# Binding EutN, One Set of Edits at a Time

Our target was EutN, an ethanolamine utilization protein that forms part of the shell of a bacterial microcompartment.

Target sequence: MQIARIIGSAVSTAKDPKLTGFKLLVAQRATPDNQVYGDPFLVADTVGAGEGELVILVEGSSARETLKTANIPVDAVVIGILDSIEVNGELVFQKS

Starting design, an 80-residue minibinder: QKNIILPPRARLYLKDGKVYIELTLRKRDKNGKLSLKDVAKLIAKILKKEGFKLVKVSEKDPIIQLIFYSEDGKFNLKAN

Computed backbone of the complex, before any changes:
């Protein structure tokens, strides 16, 4: 599992699929105190995350099981939008 | 057309290698075609594969709150 910030959305280029159930978003890995790192990557979003939000991602076979009804070439799915993160009793992230 | 539930909201607690995830699901519309319990079961199945245990369920329509726990901290918090 990973923490990531949503930095944008991706438009379907090959087909005009019915995306009423999920979207393709662009994400970047993030630390618990909301510092982004590494290269951007695509994630599937079934929950309606918006740009600038910090999210929890599930990767690998768990993500594929969530996406089994959609033939989408992504290995990560958003499972929740983070409101807050505490580390050792200290609030290091709070959604304003 | 639209999601039947609001986006799941999460609070994350990390302490001494232990991880708690508080997840809150809420119905967008009372028309209830998709059960919150079914969504909660799917999320619980996913998080069990990630090494989390479901330790609390609170249900008061239109809300379900789930608390998950992992002793080993299965978050990749700093991969360079």
């Amino acid at each position: 599992m990973q923490i990531a910030r949503i930095i944008g959305s991706a438009v379907s280029t090959a087909k005009d699929p019915k995306l009423t159930g999920f979207k393709l978003l662009v994400a970047q890995r993030a630390t618990p105190d909301n510092q982004v790192y590494g290269d951007p990557f695509l994630v599937a979003d079934t929950v309606g995350a918006g740009e600038g939000e910090l999210v929890i991602l599930v990767e690998g076979s768990s993500a594929r099981e969530t996406l089994k009804t959609a033939n989408i070439p992504v290995d990560a799915v958003v499972i929740g939008i983070l409101d807050s993160i505490e580390v050792n009793g200290e609030l290091v992230f709070q959604k304003s | 057309q639209k999601n039947i539930i609001l986006p799941p909201r999460a609070r994350l607690y990390l302490k001494d290698g232990k991880v708690y995830i508080e997840l809150t699901l809420r119905k967008r519309d009372k028309n209830g075609k998709l059960s919150l319990k079914d969504v909660a079961k799917l999320i619980a199945k996913i998080l069990k594969k990630e090494g989390f245990k479901l330790v609390k369920v609170s249900e008061k329509d239109p809300i379900i709150q789930l608390i998950f726990y992992s002793e080993d901290g299965k978050f990749n918090l700093k991969a360079n």

The site centered on a target strand, from Ile81 onward, which paired with the binder's first strand. A binder helix and loop covered the nearby patch around target Met1, Ile3 and Val58. All structures and effects on binding were predicted by a model, not measured.

Each mutant was made from the best design so far and compared with it. Edited residues always belonged to the binder.

## 1. Positions 9, 46 and 50

We began with arginine 9 to lysine, isoleucine 46 to methionine and glutamate 50 to lysine. On the target, Arg9 had salt-bridged Glu53 and Asp83, Ile46 had contacted Val58 and Thr66, and Glu50 had hydrogen-bonded to Ser62.

The mutant ranked about level, and the start stayed. Lys9 lost both bridges and Met46 only grazed the target, while Lys50 bonded to the target's Glu59 backbone, perhaps compensating.

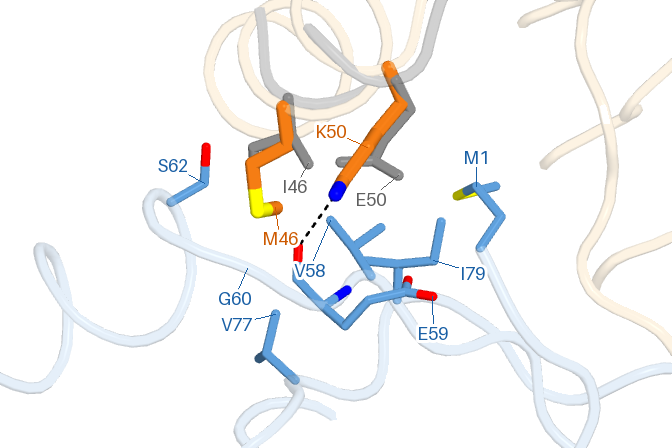
Glutamate 50 to lysine and isoleucine 46 to methionine near target Met1, Val58 and Ser62, with old side chains gray, new ones orange and target residues blue. Dashes in these pictures mark polar contacts in a single prediction; the text counts only contacts that most of the models share.

## 2. Positions 13 and 75

Next came tyrosine 13 to arginine and phenylalanine 75 to methionine. Tyr13 had rested on target Glu86, and Phe75 on target Met1, Gln2, Ile3 and Ile56.

Scoring about the same, this mutant was set aside. Arg13 still met Glu86, without a salt bridge, and Met75 gave up only Ile56.

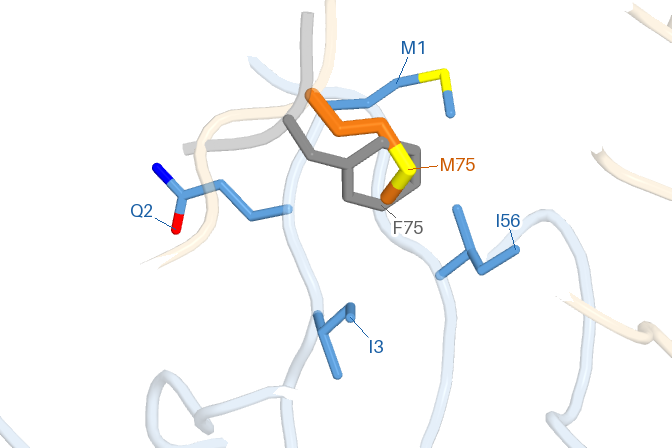
Phenylalanine 75 to methionine beside target Met1, Gln2, Ile3 and Ile56.

## 3. Positions 7, 14 and 75

Proline 7 to serine and leucine 14 to valine joined phenylalanine 75 to methionine. Pro7 had touched target Val47, Gly48 and Ile81, and Leu14 target Val87.

By the model, binding was about as likely, so the start remained. Ser7 made little contact, suggesting that the proline's packing was dispensable, and Val14 still reached Val87.

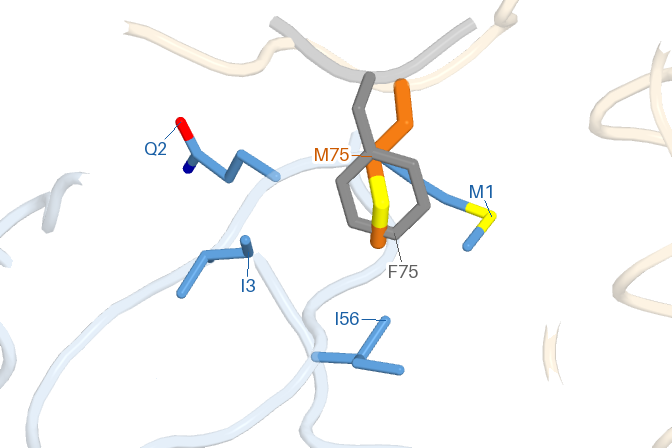
Phenylalanine 75 to methionine with target Met1, Ile3 and Ile56.

## 4. Positions 14 and 29

This mutant paired leucine 14 to valine with aspartate 29 to proline. Leu14 had made backbone hydrogen bonds to target Glu86 and Asn88; Asp29 had no lasting contact.

The ranking hardly moved, and neither edit was kept. Val14 preserved the bonds, as suits a residue that favors strands, and Pro29 stayed off the interface.

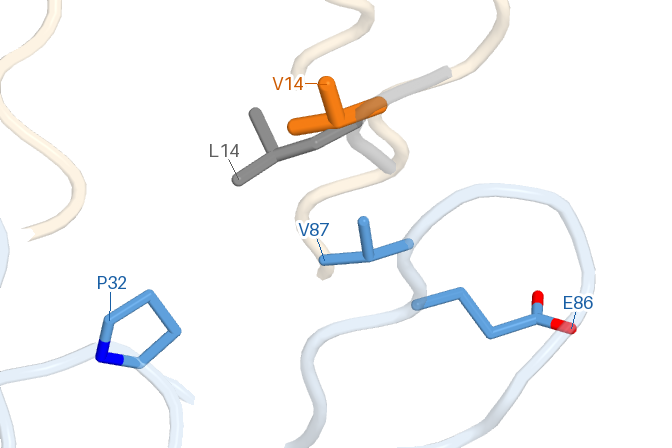
Leucine 14 to valine near target Pro32, Glu86 and Val87.

## 5. Positions 2 and 14

Leucine 14 to valine returned with lysine 2 to isoleucine, at a loop position lacking stable target contact.

The mutant scored alongside the start, which stayed. Ile2 found no partner, and Val14 behaved as before.

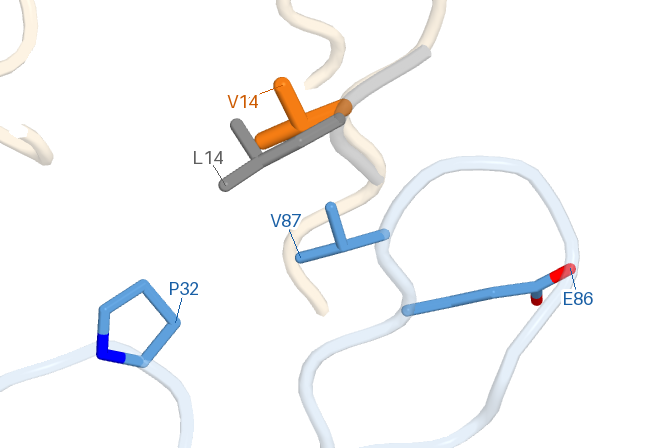
Leucine 14 to valine beside target Glu86 and Val87.

## 6. Positions 50 and 52

Here the edits were glutamate 50 to leucine and phenylalanine 52 to valine. Both old residues had leaned on target Met1.

This one ranked about even and was not adopted. Leu50 touched only target Val58, but Val52 kept Met1 and binder Ile21 now reached it, possibly making up the difference.

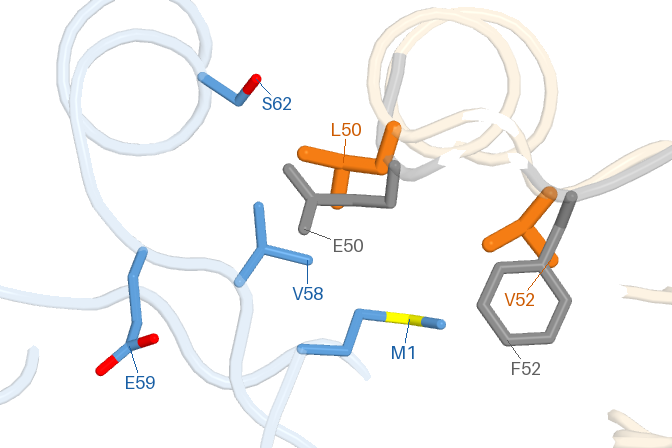
Glutamate 50 to leucine and phenylalanine 52 to valine around target Met1, Val58 and Ser62.

## 7. Positions 13, 16 and 45

We then saw tyrosine 13 to tryptophan, aspartate 16 to proline and lysine 45 to leucine. The old residues had respectively contacted target Glu86, bonded through the backbone to Asn88 and brushed Glu65.

The model found binding similarly likely, and the start held. Trp13 stayed on Glu86, while the Asn88 bond and Glu65 contact vanished, apparently at little cost.

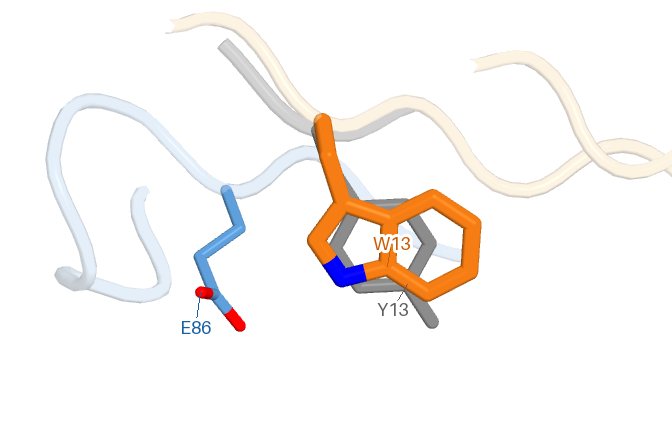
Tyrosine 13 to tryptophan next to target Glu86.

## 8. Positions 14 and 75

Leucine 14 to valine, beside target Val87, came with phenylalanine 75 to leucine, over the target's first residues and Ile56.

The score was comparable, leaving the start in place. Leu75 lost only Ile56, so an aromatic ring seemed unnecessary.

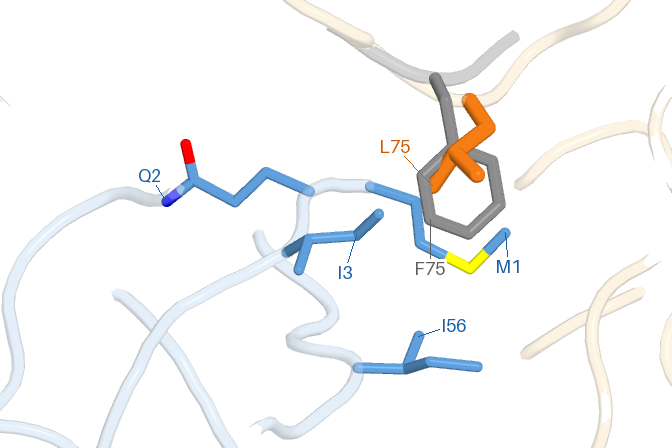
Phenylalanine 75 to leucine by target Met1, Gln2, Ile3 and Ile56.

## 9. Positions 45 and 50

Lysine 45 to leucine and glutamate 50 to leucine replaced helix residues facing target Glu65 and Ser62, respectively.

The mutant ranked with the start and was dropped. Leu45 made no steady contact, while Leu50 lay against target Met1 and Val58, where nonpolar packing may have sufficed.

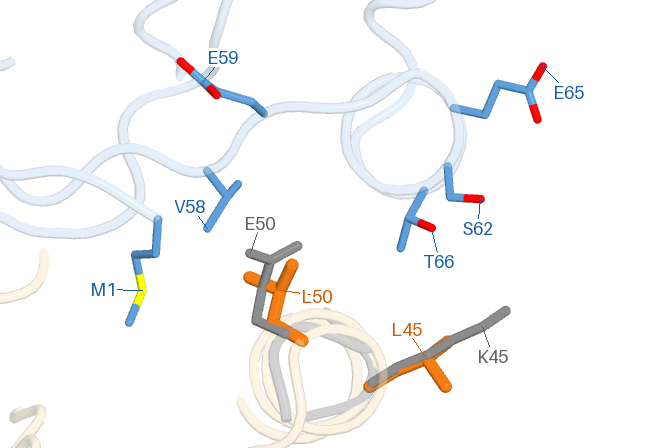
Glutamate 50 to leucine and lysine 45 to leucine near target Val58, Ser62 and Glu65.

## 10. Positions 3, 9 and 52

Asparagine 3 to leucine accompanied arginine 9 to lysine and phenylalanine 52 to isoleucine. Asn3 had been free, Arg9 had bridged target Glu53 and Asp83, and Phe52 had touched target Met1.

The mutant ranked lower and was discarded. Leu3 reached target Val47, Ile52 kept Met1, and Lys9 lost its bridges. Mutant 1 had tolerated that same loss, so the cause was unclear.

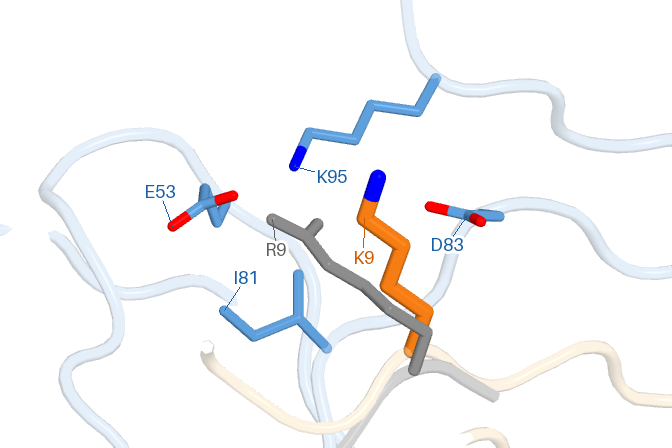
Arginine 9 to lysine among target Glu53, Ile81, Asp83 and Lys95.

## 11. Positions 1, 10 and 50

The edits were glutamine 1 to glutamate, alanine 10 to valine and glutamate 50 to arginine. Gln1 had been free, Ala10 had touched target Leu82, and Glu50 had bonded to target Ser62.

Its score resembled that of the start, which we retained. Val10 added target Ile56 and Gly80, suggesting spare room, while Arg50 bonded to the target's Glu59 backbone.

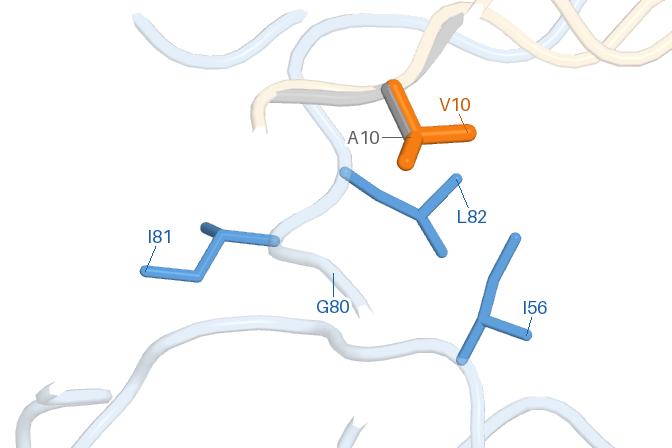
Alanine 10 to valine facing target Ile56, Gly80, Ile81 and Leu82.

## 12. Positions 12 and 14

Leucine 12 to glutamate came with leucine 14 to isoleucine. Leu12 had nestled against target Ile3 and Ile85, and Leu14 against target Val87.

By the model, this mutant was far less likely to bind, and it was rejected. It could not be placed reliably on the target. Burying a charge among isoleucines was the likeliest problem, though neither edit was tested alone.

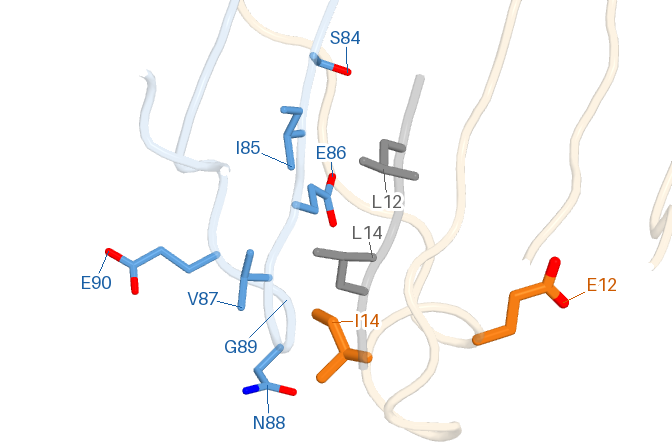
Leucine 12 to glutamate and leucine 14 to isoleucine, overlaid on the earlier design's pose along target Ser84 to Glu90.

## 13. Positions 3 and 77

Next were asparagine 3 to threonine and leucine 77 to isoleucine. Only Leu77 had held steady contacts, with target Ile3 and Pro32.

The rank was essentially unchanged, and the start stayed. Ile77, similar in size and chemistry, kept both partners; Thr3 found none.

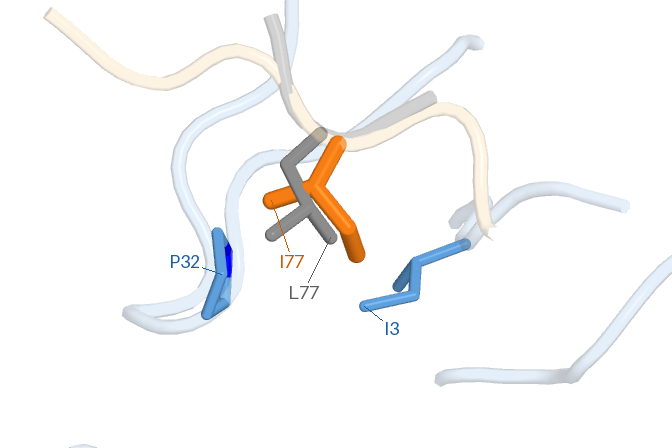
Leucine 77 to isoleucine by target Ile3 and Pro32.

## 14. Positions 6, 8 and 12

This mutant combined leucine 6 to glycine, proline 8 to alanine and leucine 12 to methionine. Leu6 had been free, Pro8 had touched target Val47, and Leu12 target Ile3 and Ile85.

It scored above the start and became the best design so far, carrying all three edits forward. Met12 additionally reached target Ile56 and Leu82. Ala8 kept the proline's contacts, and binder Ile5 and Gly6 formed backbone bonds with target Thr46. A more pliable loop and fuller hydrophobic packing may both have helped.

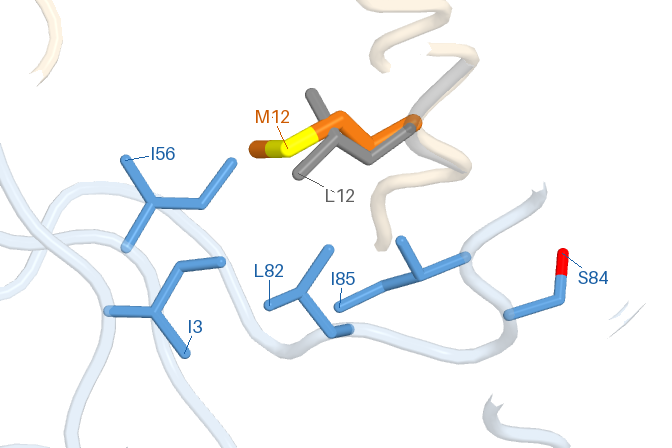
Leucine 12 to methionine among target Ile3, Ile56, Leu82 and Ile85.

## 15. Positions 4 and 14

Isoleucine 4 to valine joined leucine 14 to valine. Ile4 had contacted target Gly21 and Thr46, with a backbone bond to Gly21; Leu14 had touched target Val87.

The mutant ranked far below the best design so far and was abandoned. Val14 kept its contacts, but Val4 merely skimmed Thr46, and binder Ile5 lost its bond there. Since Val14 had been tolerated on the starting design, a loosened loop was the likelier explanation.

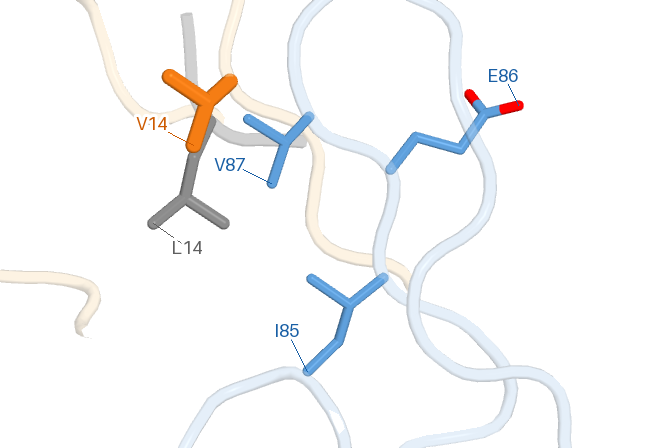
Leucine 14 to valine alongside target Ile85, Glu86 and Val87.

## 16. Positions 2, 8 and 47

Here we had lysine 2 to glutamate, alanine 8 to phenylalanine and leucine 47 to phenylalanine. On the target, Lys2 had brushed Thr20 to Phe22, Ala8 had touched Val47, and Leu47 Met1 and Ile79.

Binding was less likely by the model, so mutant 14 remained. Both phenylalanines kept those partners, but Glu2 disengaged, and binder Ile5 and Gly6 lost their bonds to target Thr46. Added bulk or reversed charge may have displaced the loop.

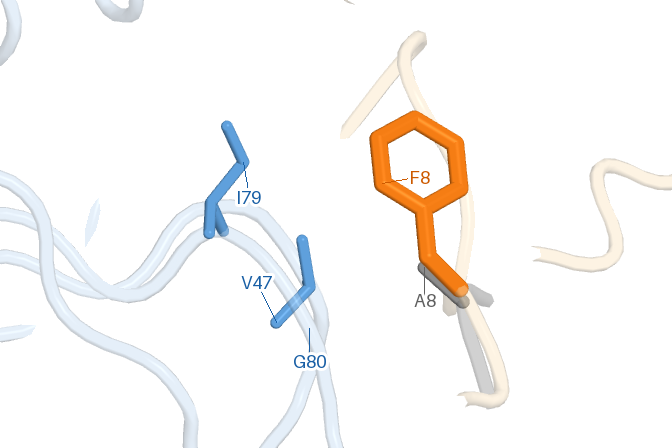
Alanine 8 to phenylalanine near target Val47, Ile79 and Gly80.

## 17. Positions 47 and 75

Leucine 47 to tyrosine was paired with phenylalanine 75 to methionine. Leu47 had contacted target Met1 and Ile79, and Phe75 the target's first three residues.

This mutant ranked higher, and with both edits it became the best design so far. Tyr47 kept the same partners, Met75 released Ile3, and binder Leu14 gained target Pro32, while a few contacts elsewhere disappeared. The contacts did not explain the gain, and neither edit was isolated.

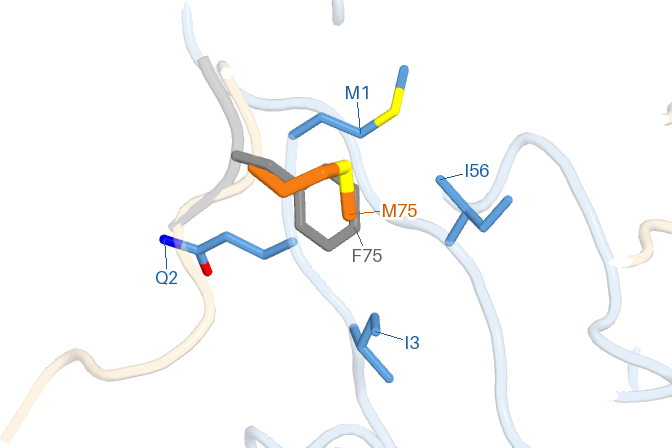
Phenylalanine 75 to methionine near target Met1, Gln2, Ile3 and Ile56.

## 18. Positions 2, 6 and 76

Lysine 2 to glutamate came with glycine 6 to leucine and asparagine 76 to lysine. The old residues had made backbone bonds to target Gly21, Thr46 and Met1, respectively.

The mutant scored below the best design so far and was not kept. Lys76 retained its bond, but Glu2 let go, Leu6 touched target Ile79 instead, and binder Ile5 lost Thr46. Again, the loop's grip appeared to matter.

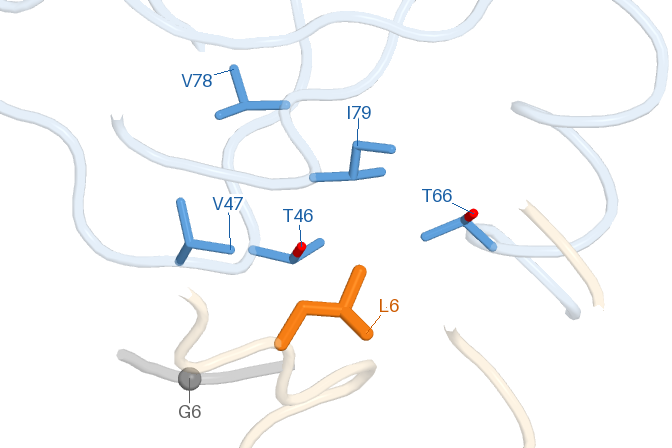
Glycine 6 to leucine near target Thr46, Val47 and Ile79.

## What the target wanted

Mutant 17 was the overall best. Carrying Gly6, Ala8, Met12, Tyr47 and Met75, it ranked far above the start, with a confidently predicted interface.

Final design: QKNIIGPARARMYLKDGKVYIELTLRKRDKNGKLSLKDVAKLIAKIYKKEGFKLVKVSEKDPIIQLIFYSEDGKMNLKAN

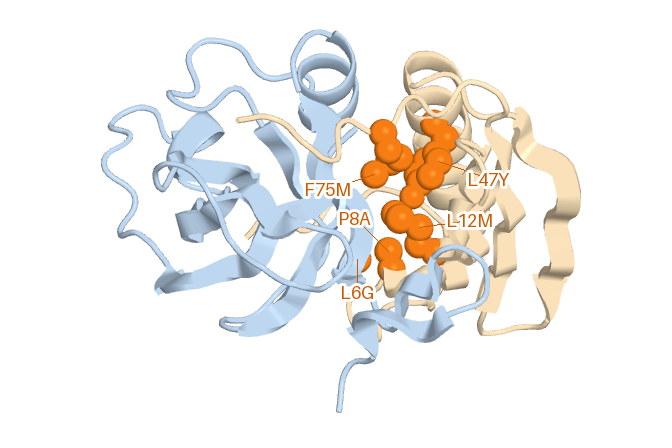
The final complex, with the target pale blue, the binder pale orange and side chains differing from the start as orange spheres.

The predictions favored a binder strand, positions 8 to 14, paired with the target backbone from Ile81 to Asn88. Position 12 suited a flexible hydrophobic side chain, with methionine reaching target Ile3, Ile56, Leu82 and Ile85. Arg9 complemented target Glu53 and Asp83, though its salt bridges were not always needed.

They also favored a binder loop lying along target Gly21 and Thr46, with Lys2, Ile4 and small residues at 6 and 8. Every mutant that lost binder Ile5's bond to Thr46 ranked lower.

Around target Met1, the preferred design placed Tyr47, Phe52 and Met75, while binder position 50 accepted either charge or leucine. The changes to avoid, although each was seen only alongside other edits, were a charge at binder position 12, glutamate at 2, a shorter side chain at 4, and bulk at 6 or 8.